Interviewer: A tryptophan stands out from a strand in this site on a phosphodiester glycosidase domain-containing protein from Catenulisporales.

The target reads: MTNTGTGWRLSDADDAGVGYDGEQARRLIGSRFAWATAETWFAADDGRRLGVVTNGARAMVILVNGDDDPGEHLAAFGAEGESCGYILANGQSDTYADRDTVPLDTAGRAVAHLIDHGTWPDDVGVIADRGDPT

The starting nanobody reads: QVQLVESGGGLVQPGGSLRLSCAASRSLNAFYISGWYRQAPGKERESVASHSRFGRPNYADSVKGRFTISRDNAKNTVYLQMNSLKPEDTAVYYCTTFDLFTGEYSWGQGTQVTVSS

Folding the sequences together gives this model.
Amino acid sequence: MTNTGTGWRLSDADDAGVGYDGEQARRLIGSRFAWATAETWFAADDGRRLGVVTNGARAMVILVNGDDDPGEHLAAFGAEGESCGYILANGQSDTYADRDTVPLDTAGRAVAHLIDHGTWPDDVGVIADRGDPT
Amino acid sequence: QVQLVESGGGLVQPGGSLRLSCAASRSLNAFYISGWYRQAPGKERESVASHSRFGRPNYADSVKGRFTISRDNAKNTVYLQMNSLKPEDTAVYYCTTFDLFTGEYSWGQGTQVTVSS
Repeated sequence: MTNTGTGWRLSDADDAGVGYDGEQARRLIGSRFAWATAETWFAADDGRRLGVVTNGARAMVILVNGDDDPGEHLAAFGAEGESCGYILANGQSDTYADRDTVPLDTAGRAVAHLIDHGTWPDDVGVIADRGDPT
Repeated sequence: QVQLVESGGGLVQPGGSLRLSCAASRSLNAFYISGWYRQAPGKERESVASHSRFGRPNYADSVKGRFTISRDNAKNTVYLQMNSLKPEDTAVYYCTTFDLFTGEYSWGQGTQVTVSS
């Protein structure tokens, strides 16, 4: 069986070393709505990084496995179209295809599951990003 | 510590073209986002172009249609193709990246672009 999650900490310099369990991470992600939408990054003891960029309704959720391995991201297979308003920490505004993102509530649940159990929930789509041409 | 080195700046006449390069000291696969900012004398630094791994390139309105950001993973280099240059494009141009391993944005030293008759 999969182990419970590796120790995960927020990567923000102000909160460096603050540990998060799944429920704490879900609450943080859900509360980062509003005009100050920000990307949120967690770092695991084993070197993985978990990132969430939200526009208030949807989220890009990325799991990075290590140096030169960009890992994977969550997907809503079958979703068509795109959404904007994803504001990154450097001020860039991104537009992502909806198939490459998930609803915000789904992102929170999936992140909590990953942190607590070490795996994604069975009911979310995942796209491997290894060898990404762009 | 990611090192970014910009090059390709110079003096060019209005309507001309330049291609800026940003050579990175590690694989571009480690970067979630790469971007170009510029700063003219006496002005605040502003975003010009950026490209995240999963998004479409984003451009400032003032350069849209004239500038194109791109990457060459084999050379660990990010490019900014600048066409139809105008005097108001005169600035120091800076490359920036977000390093997935350090969780930090890194900046280059800058390259001067001067557009004048």

How do they meet?

Designer: Every structure and outcome here is computed, and none is measured. That tryptophan, target W41, lies against binder F98 and L100 in CDR3. In CDR2, F54 rests among target M60, I62, H73, Y96 and D129, while S50, S52 and N58 hydrogen bond to the target strand from Q92 to D94.

Interviewer: The first step makes F31->A and S34->V in the binder's CDR1, with L100->S. What happens?

Designer: Predicted affinity increases, making this the current lead. A31 settles against target W41, whereas F31 had no stable partner. S100 gives up leucine's contacts with target V64 and R49, but keeps W41 and hydrogen bonds to E39. V34 makes no lasting contact. Small side chains may fit better around W41, though the mutations share the credit.

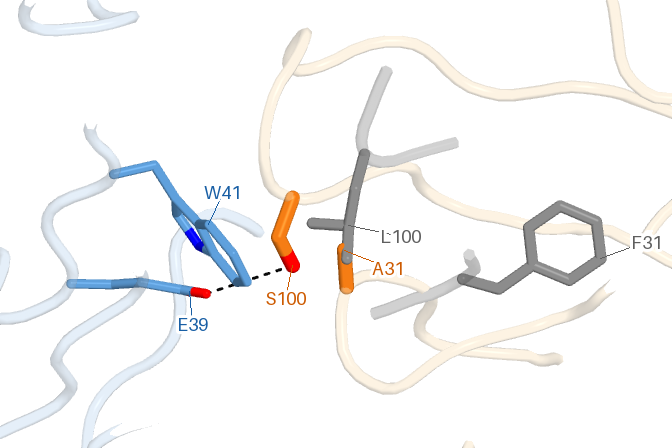
L100->S and F31->A near target E39 and W41, with the old binder laid onto the new pose, old side chains gray, new ones orange and target residues blue. Here and below, any dashes link polar atoms that lie close in one sampled model; the text counts only contacts that most of the models share.

Interviewer: What about I33->L in CDR1 with F98->P?

Designer: The modelled interface deteriorates severely. In the current lead, I33 touches target L88 and Q92, and F98 now covers target A89 and N90. The variant has no reliable pose, so distortion of CDR3 by proline is only a guess.

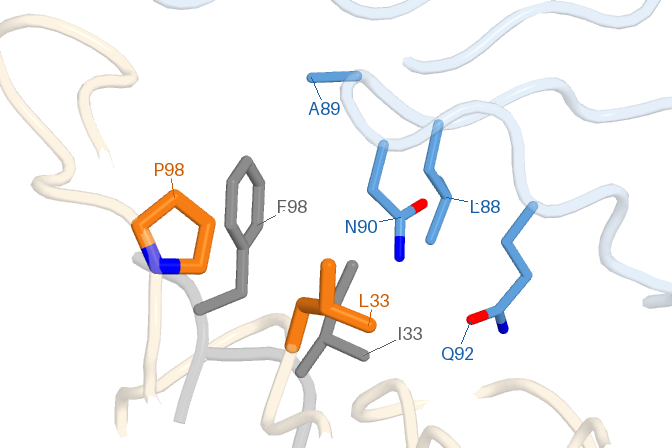
I33->L and F98->P near target L88, A89, N90 and Q92.

Interviewer: And A30->P in CDR1, with S52->H and F98->M?

Designer: They are predicted to be harmful. P30 reaches more of the target and M98 keeps phenylalanine's partners, while H52 trades a hydrogen bond to target D94 for contact with L88. These contacts reveal no clear cause.

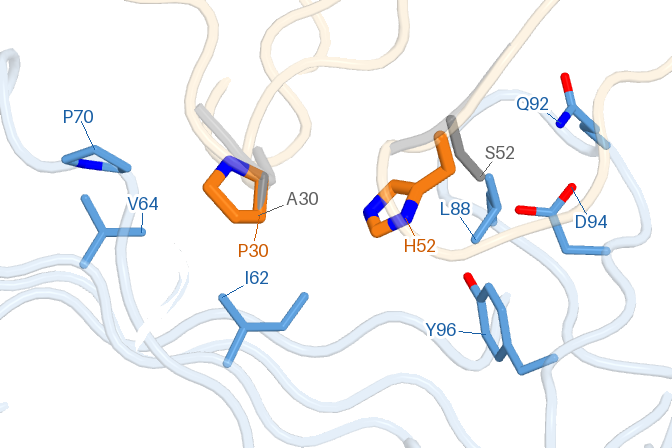
S52->H and A30->P near target I62, V64, P70, L88 and D94.

Interviewer: How do R53->H and N58->H in CDR2 fare with S100->W?

Designer: Predicted affinity decreases. H53 stays peripheral, H58 gains hydrogen bonds to target S93 and D94, and W100 spreads over target W41, V53, I62 and L88. Serine's bond to target E39 disappears, perhaps outweighing the added packing.

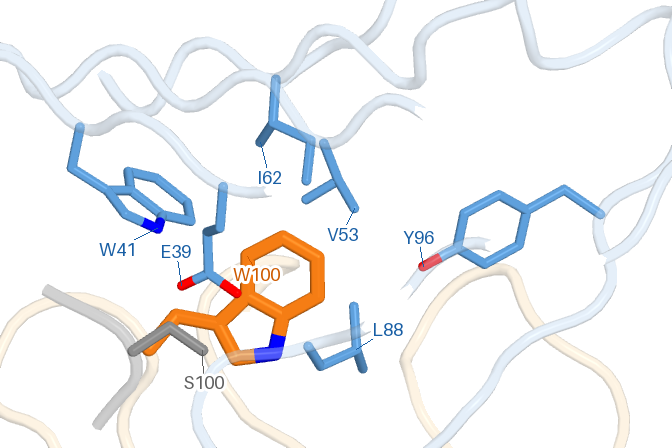
S100->W near target E39, W41, V53, I62 and L88.

Interviewer: What follows from R56->N in CDR2, with F98->A and D99->E in CDR3?

Designer: They are predicted to diminish binding sharply. R56's salt bridge to target E82 goes, alanine loses the ring's hold on target A89 and N90, and E99 puts negative charge near target D67. Lost packing and repulsion may compound each other.

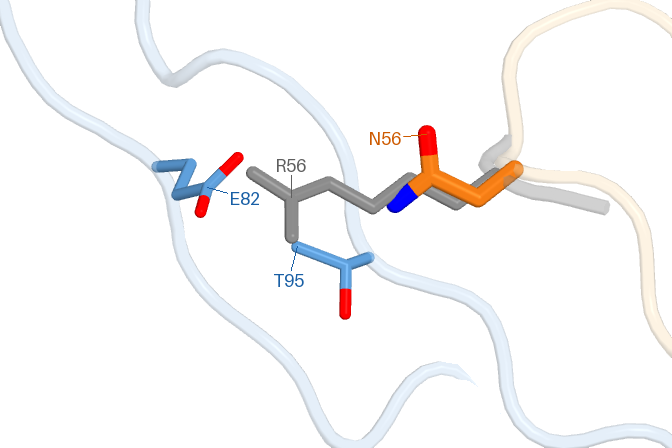
R56->N near target E82 and T95.

Interviewer: And I33->K with Y105->T in CDR3?

Designer: That pair is predicted to be neutral, so the current lead stays. Lysine's long stem keeps contact with target L88 while its tip pairs with E39, possibly offsetting lost packing on Q92. Binder Y105 only grazed target N90, leaving little to lose.

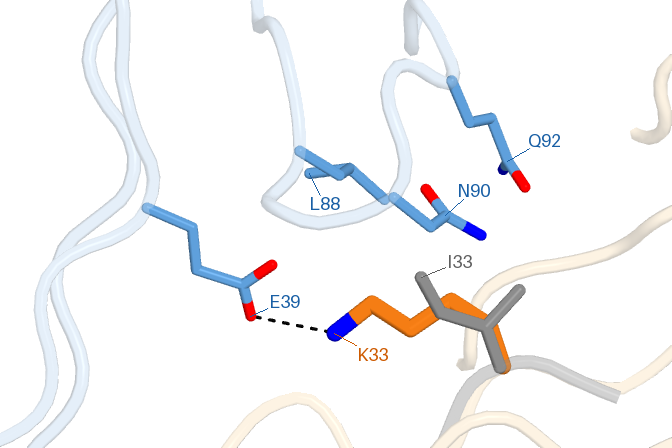
I33->K near target E39, L88 and Q92.

Interviewer: What about R26->N and I33->F, both in CDR1?

Designer: The modelled interface deteriorates. N26 drops a marginal contact with target D67. F33 keeps target Q92 but loses L88, and binder F54 slips off target I62. The ring may be too bulky at position 33.

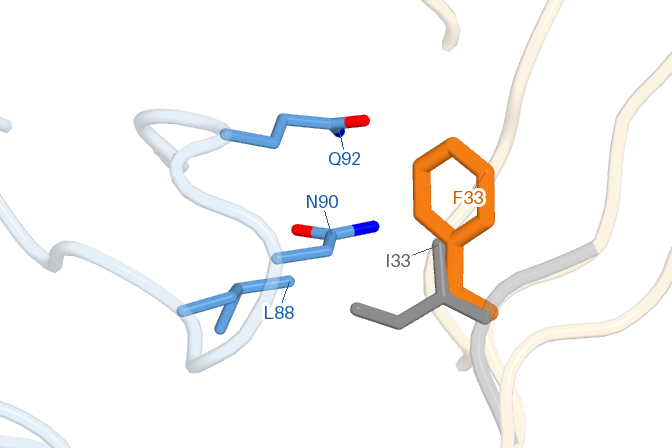
I33->F near target L88, N90 and Q92.

Interviewer: Suppose I33->F comes with S50->I and D99->K?

Designer: The combination is predicted to be deleterious. K99 forms a salt bridge with target D67, and F33 meets target L88 and N90. However, I50 cannot make serine's hydrogen bond to target Q92, which also loses its packing with binder position 33. Releasing Q92 may be the cost.

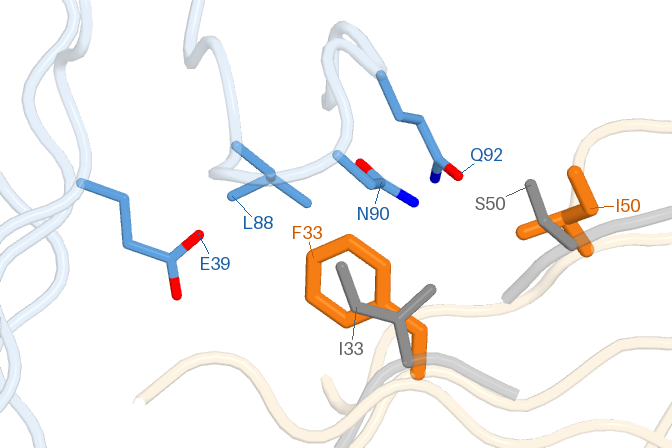
I33->F and S50->I near target L88, N90 and Q92.

Interviewer: And F98->T with S100->L?

Designer: Predicted affinity decreases. T98 no longer covers target A89 and N90, and L100 touches target W41 but has no hydroxyl for E39. Either loss could be responsible.

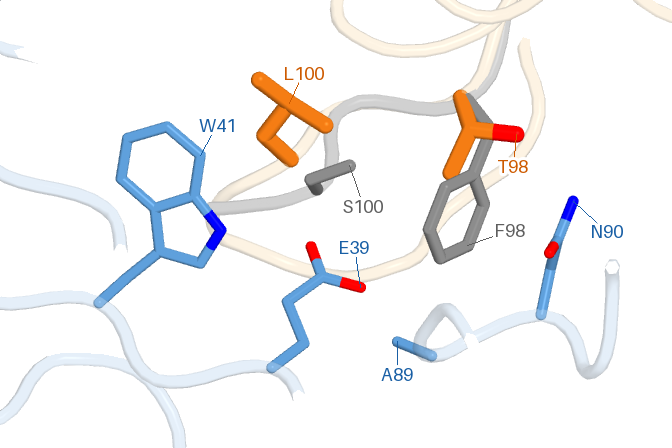
S100->L and F98->T near target E39, W41, A89 and N90.

Interviewer: How about S27->R in CDR1, with S52->M and F54->Y?

Designer: They are predicted to be harmless, but are not carried forward. R27 bonds to the backbone of target D68. M52 swaps the bond to target D94 for packing on L88, and Y54 keeps most of phenylalanine's neighbours while hydrogen bonding to target D129. The D94 bond seems replaceable.

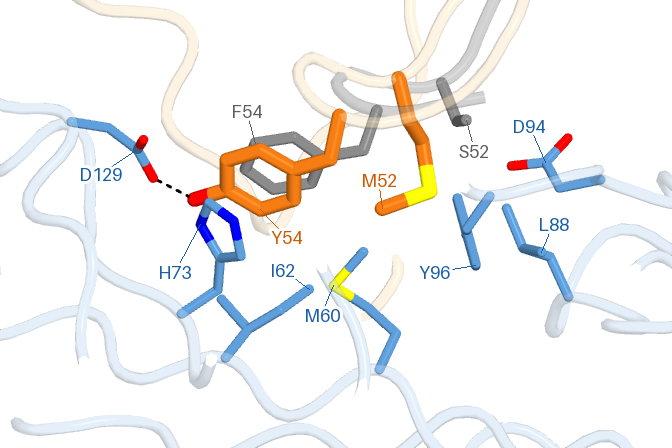
F54->Y and S52->M near target M60, H73, L88, D94 and D129.

Interviewer: What do D99->N and G103->R do in CDR3?

Designer: They are predicted to boost binding greatly, and this becomes the current lead. R103 lies against target A89, where glycine made no stable contact. Position 99 shifts from brushing target R49 to brushing D67. Binder N29, Y32 and R56 gain hydrogen bonds to target D69, D67 and T95, respectively. Removing an acid and adding a base plausibly suits this acidic surface, though neither mutation is tested alone.

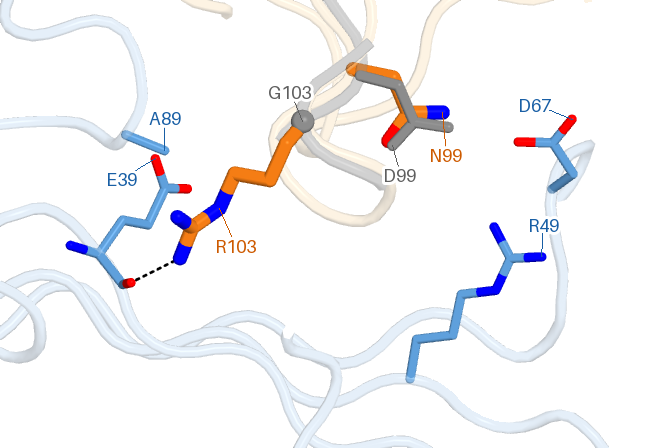
G103->R and D99->N near target E39, R49, D67 and A89.

Interviewer: From there, what about A31->I and R56->T?

Designer: Predicted affinity is essentially unchanged, and the current lead stands. I31 extends beyond target W41 to R49 and V64. T56 loses the salt bridge to target E82 but keeps the backbone bond to T95. Either the bridge matters little or the extra packing compensates.

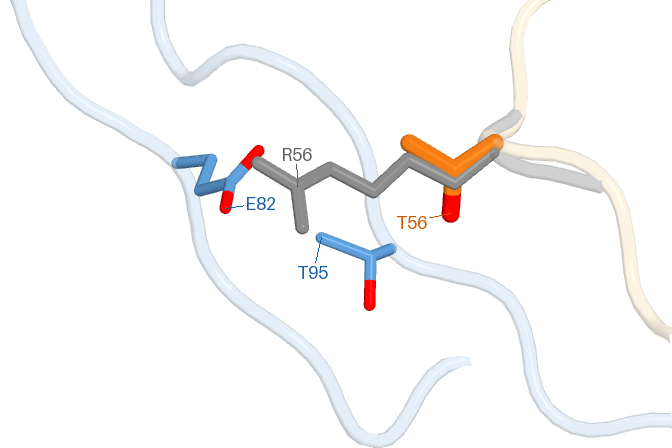
R56->T near target E82 and T95.

Interviewer: And S100->V with F101->I in CDR3?

Designer: This step is predicted to be harmful. Valine touches target E39 without hydrogen bonding to it. F101 spanned target S11, W41, A43 and R49, whereas isoleucine reaches only W41 and R49. Both the hydroxyl and the broad ring may be missed.

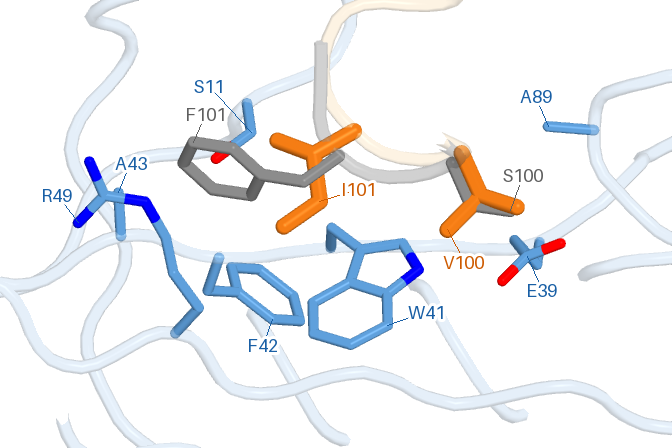
F101->I and S100->V near target S11, E39, W41, A43 and R49.

Interviewer: What comes of R53->Y and G55->A in CDR2, with R103->V?

Designer: The modelled interface deteriorates. A55 adds packing on target D94 and Y96, but Y53 loses arginine's bond to the backbone of target D129, and V103 leaves target A89. Removing two positive charges may also hurt on this acidic site.

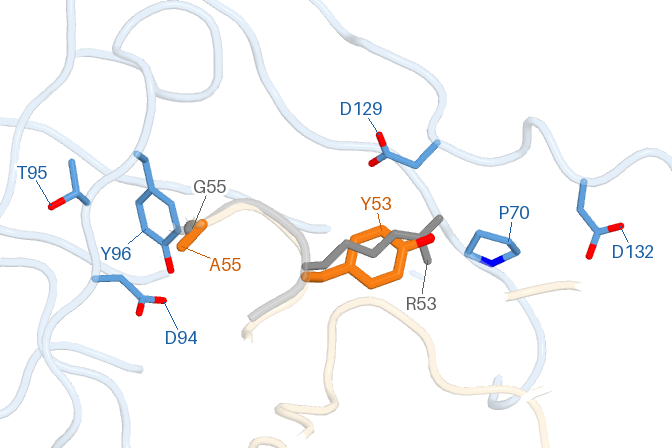
G55->A and R53->Y near target P70, D94, Y96 and D129.

Interviewer: And N29->G in CDR1 with F98->R?

Designer: Together they are predicted to diminish binding. N29 rested on target V64 and P70 and bonded to the loop backbone at G66, D67 and D69; glycine keeps only a bond to D67. R98 retains target N90 but not A89. Both loops probably lose some grip.

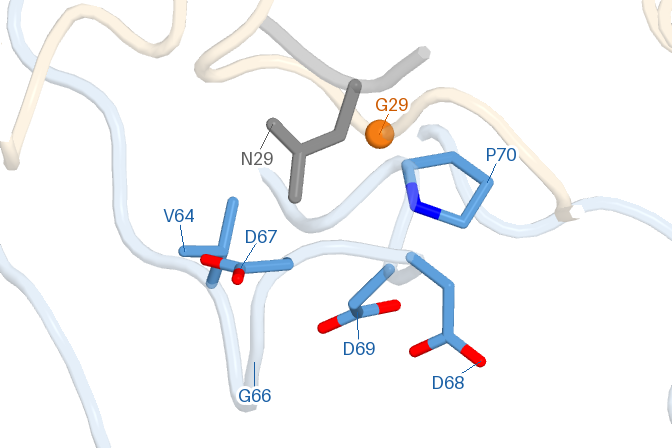
N29->G near target V64, G66, D67, D69 and P70.

Interviewer: How does A31->I fare alongside Y105->E?

Designer: The pair is predicted to be neutral and is not kept. I31 adds target V64 to W41, but binder N29 loses its own contact with V64, so the changes may cancel. E105 gives up only a glancing contact with target N90.

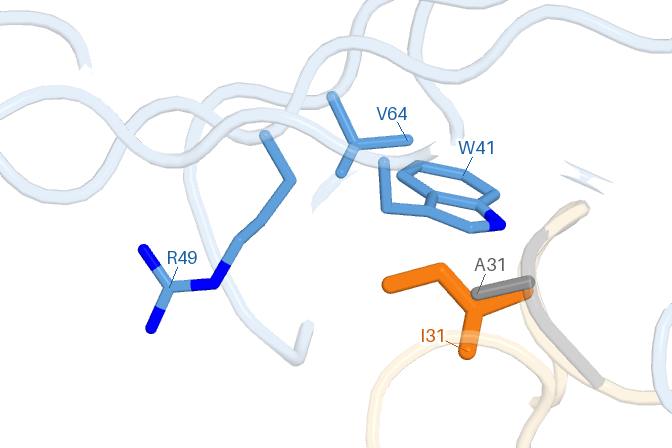
A31->I near target W41, R49 and V64.

Interviewer: What about S50->N, F54->L and S100->M?

Designer: Predicted affinity decreases. N50 preserves the bond to target Q92, which points suspicion elsewhere. The smaller L54 keeps target M60 and H73 but loses Y96 and D129, and M100 replaces the hydrogen bond to target E39 with packing.

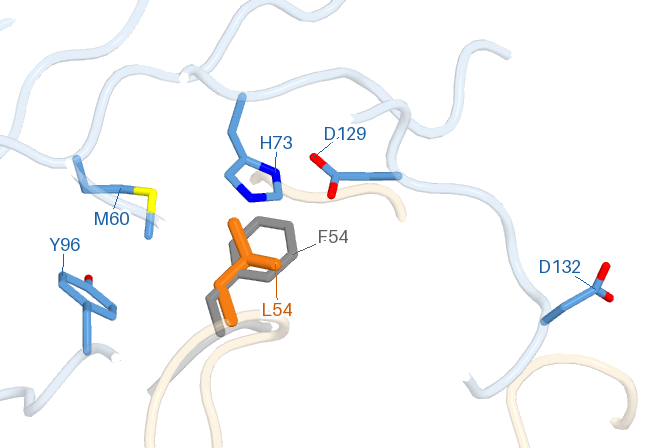
F54->L near target M60, H73, Y96 and D129.

Interviewer: And N29->S with S100->L?

Designer: They are predicted to be deleterious. S29 touches only target P70, apparently too short for asparagine's hydrogen bonds to that loop. L100 lies against target E39, W41 and A89, but again forfeits the hydrogen bond.

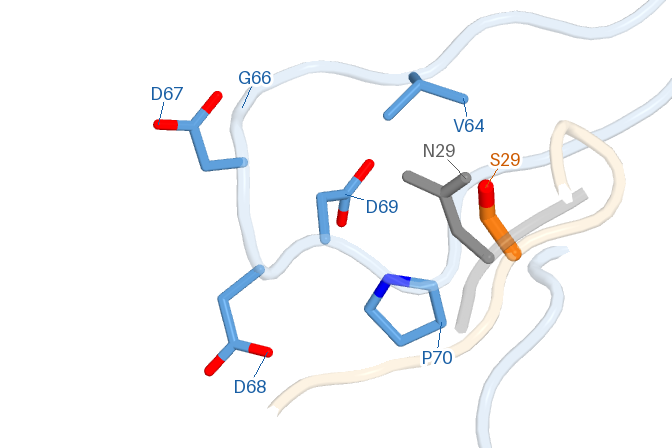
N29->S near target V64, G66, D67, D69 and P70.

Interviewer: Which design is best overall?

Designer: The one carrying F31->A, S34->V, D99->N, L100->S and G103->R. Its predicted affinity is far above the start's, and its interface is modelled with confidence.

Its sequence is: QVQLVESGGGLVQPGGSLRLSCAASRSLNAAYIVGWYRQAPGKERESVASHSRFGRPNYADSVKGRFTISRDNAKNTVYLQMNSLKPEDTAVYYCTTFNSFTREYSWGQGTQVTVSS

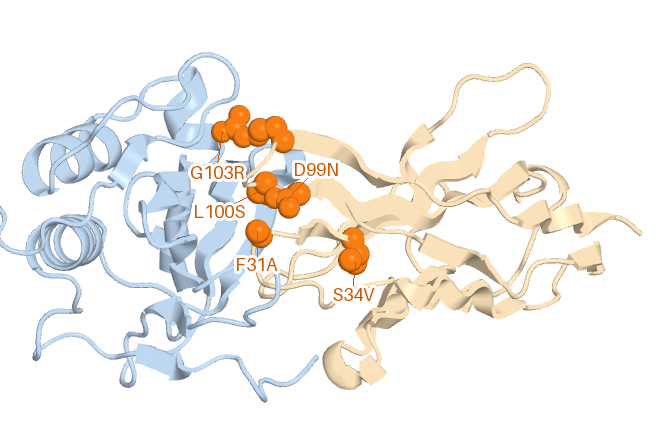
The whole final complex, with the target pale blue, the binder pale orange and side chains that differ from the start as orange spheres.

Interviewer: So what does this target want from a binder?

Designer: Mutations come in groups here, so each preference is an inference. Around target W41, the predictions favor alanine or isoleucine at binder position 31, phenylalanine at 101, and serine at 100 to hydrogen bond with target E39. They favor aromatic rings at binder 98, over target A89 and N90, and at binder 54, against target M60 and H73. Binder N29 suits the backbone of the target's G66 to D69 loop, a small polar residue at binder 50 suits target Q92, and isoleucine or lysine at binder 33 suits target L88. Neutral N99 with positive R103 is the favored CDR3 pairing for this acidic site.

The predictions disfavor designs with a hydrophobic residue at binder 100, phenylalanine at 33, an acid at 99, a shorter side chain at 29, or no ring at 54, 98 or 101. They leave more freedom at binder 27, 52, 56 and 105.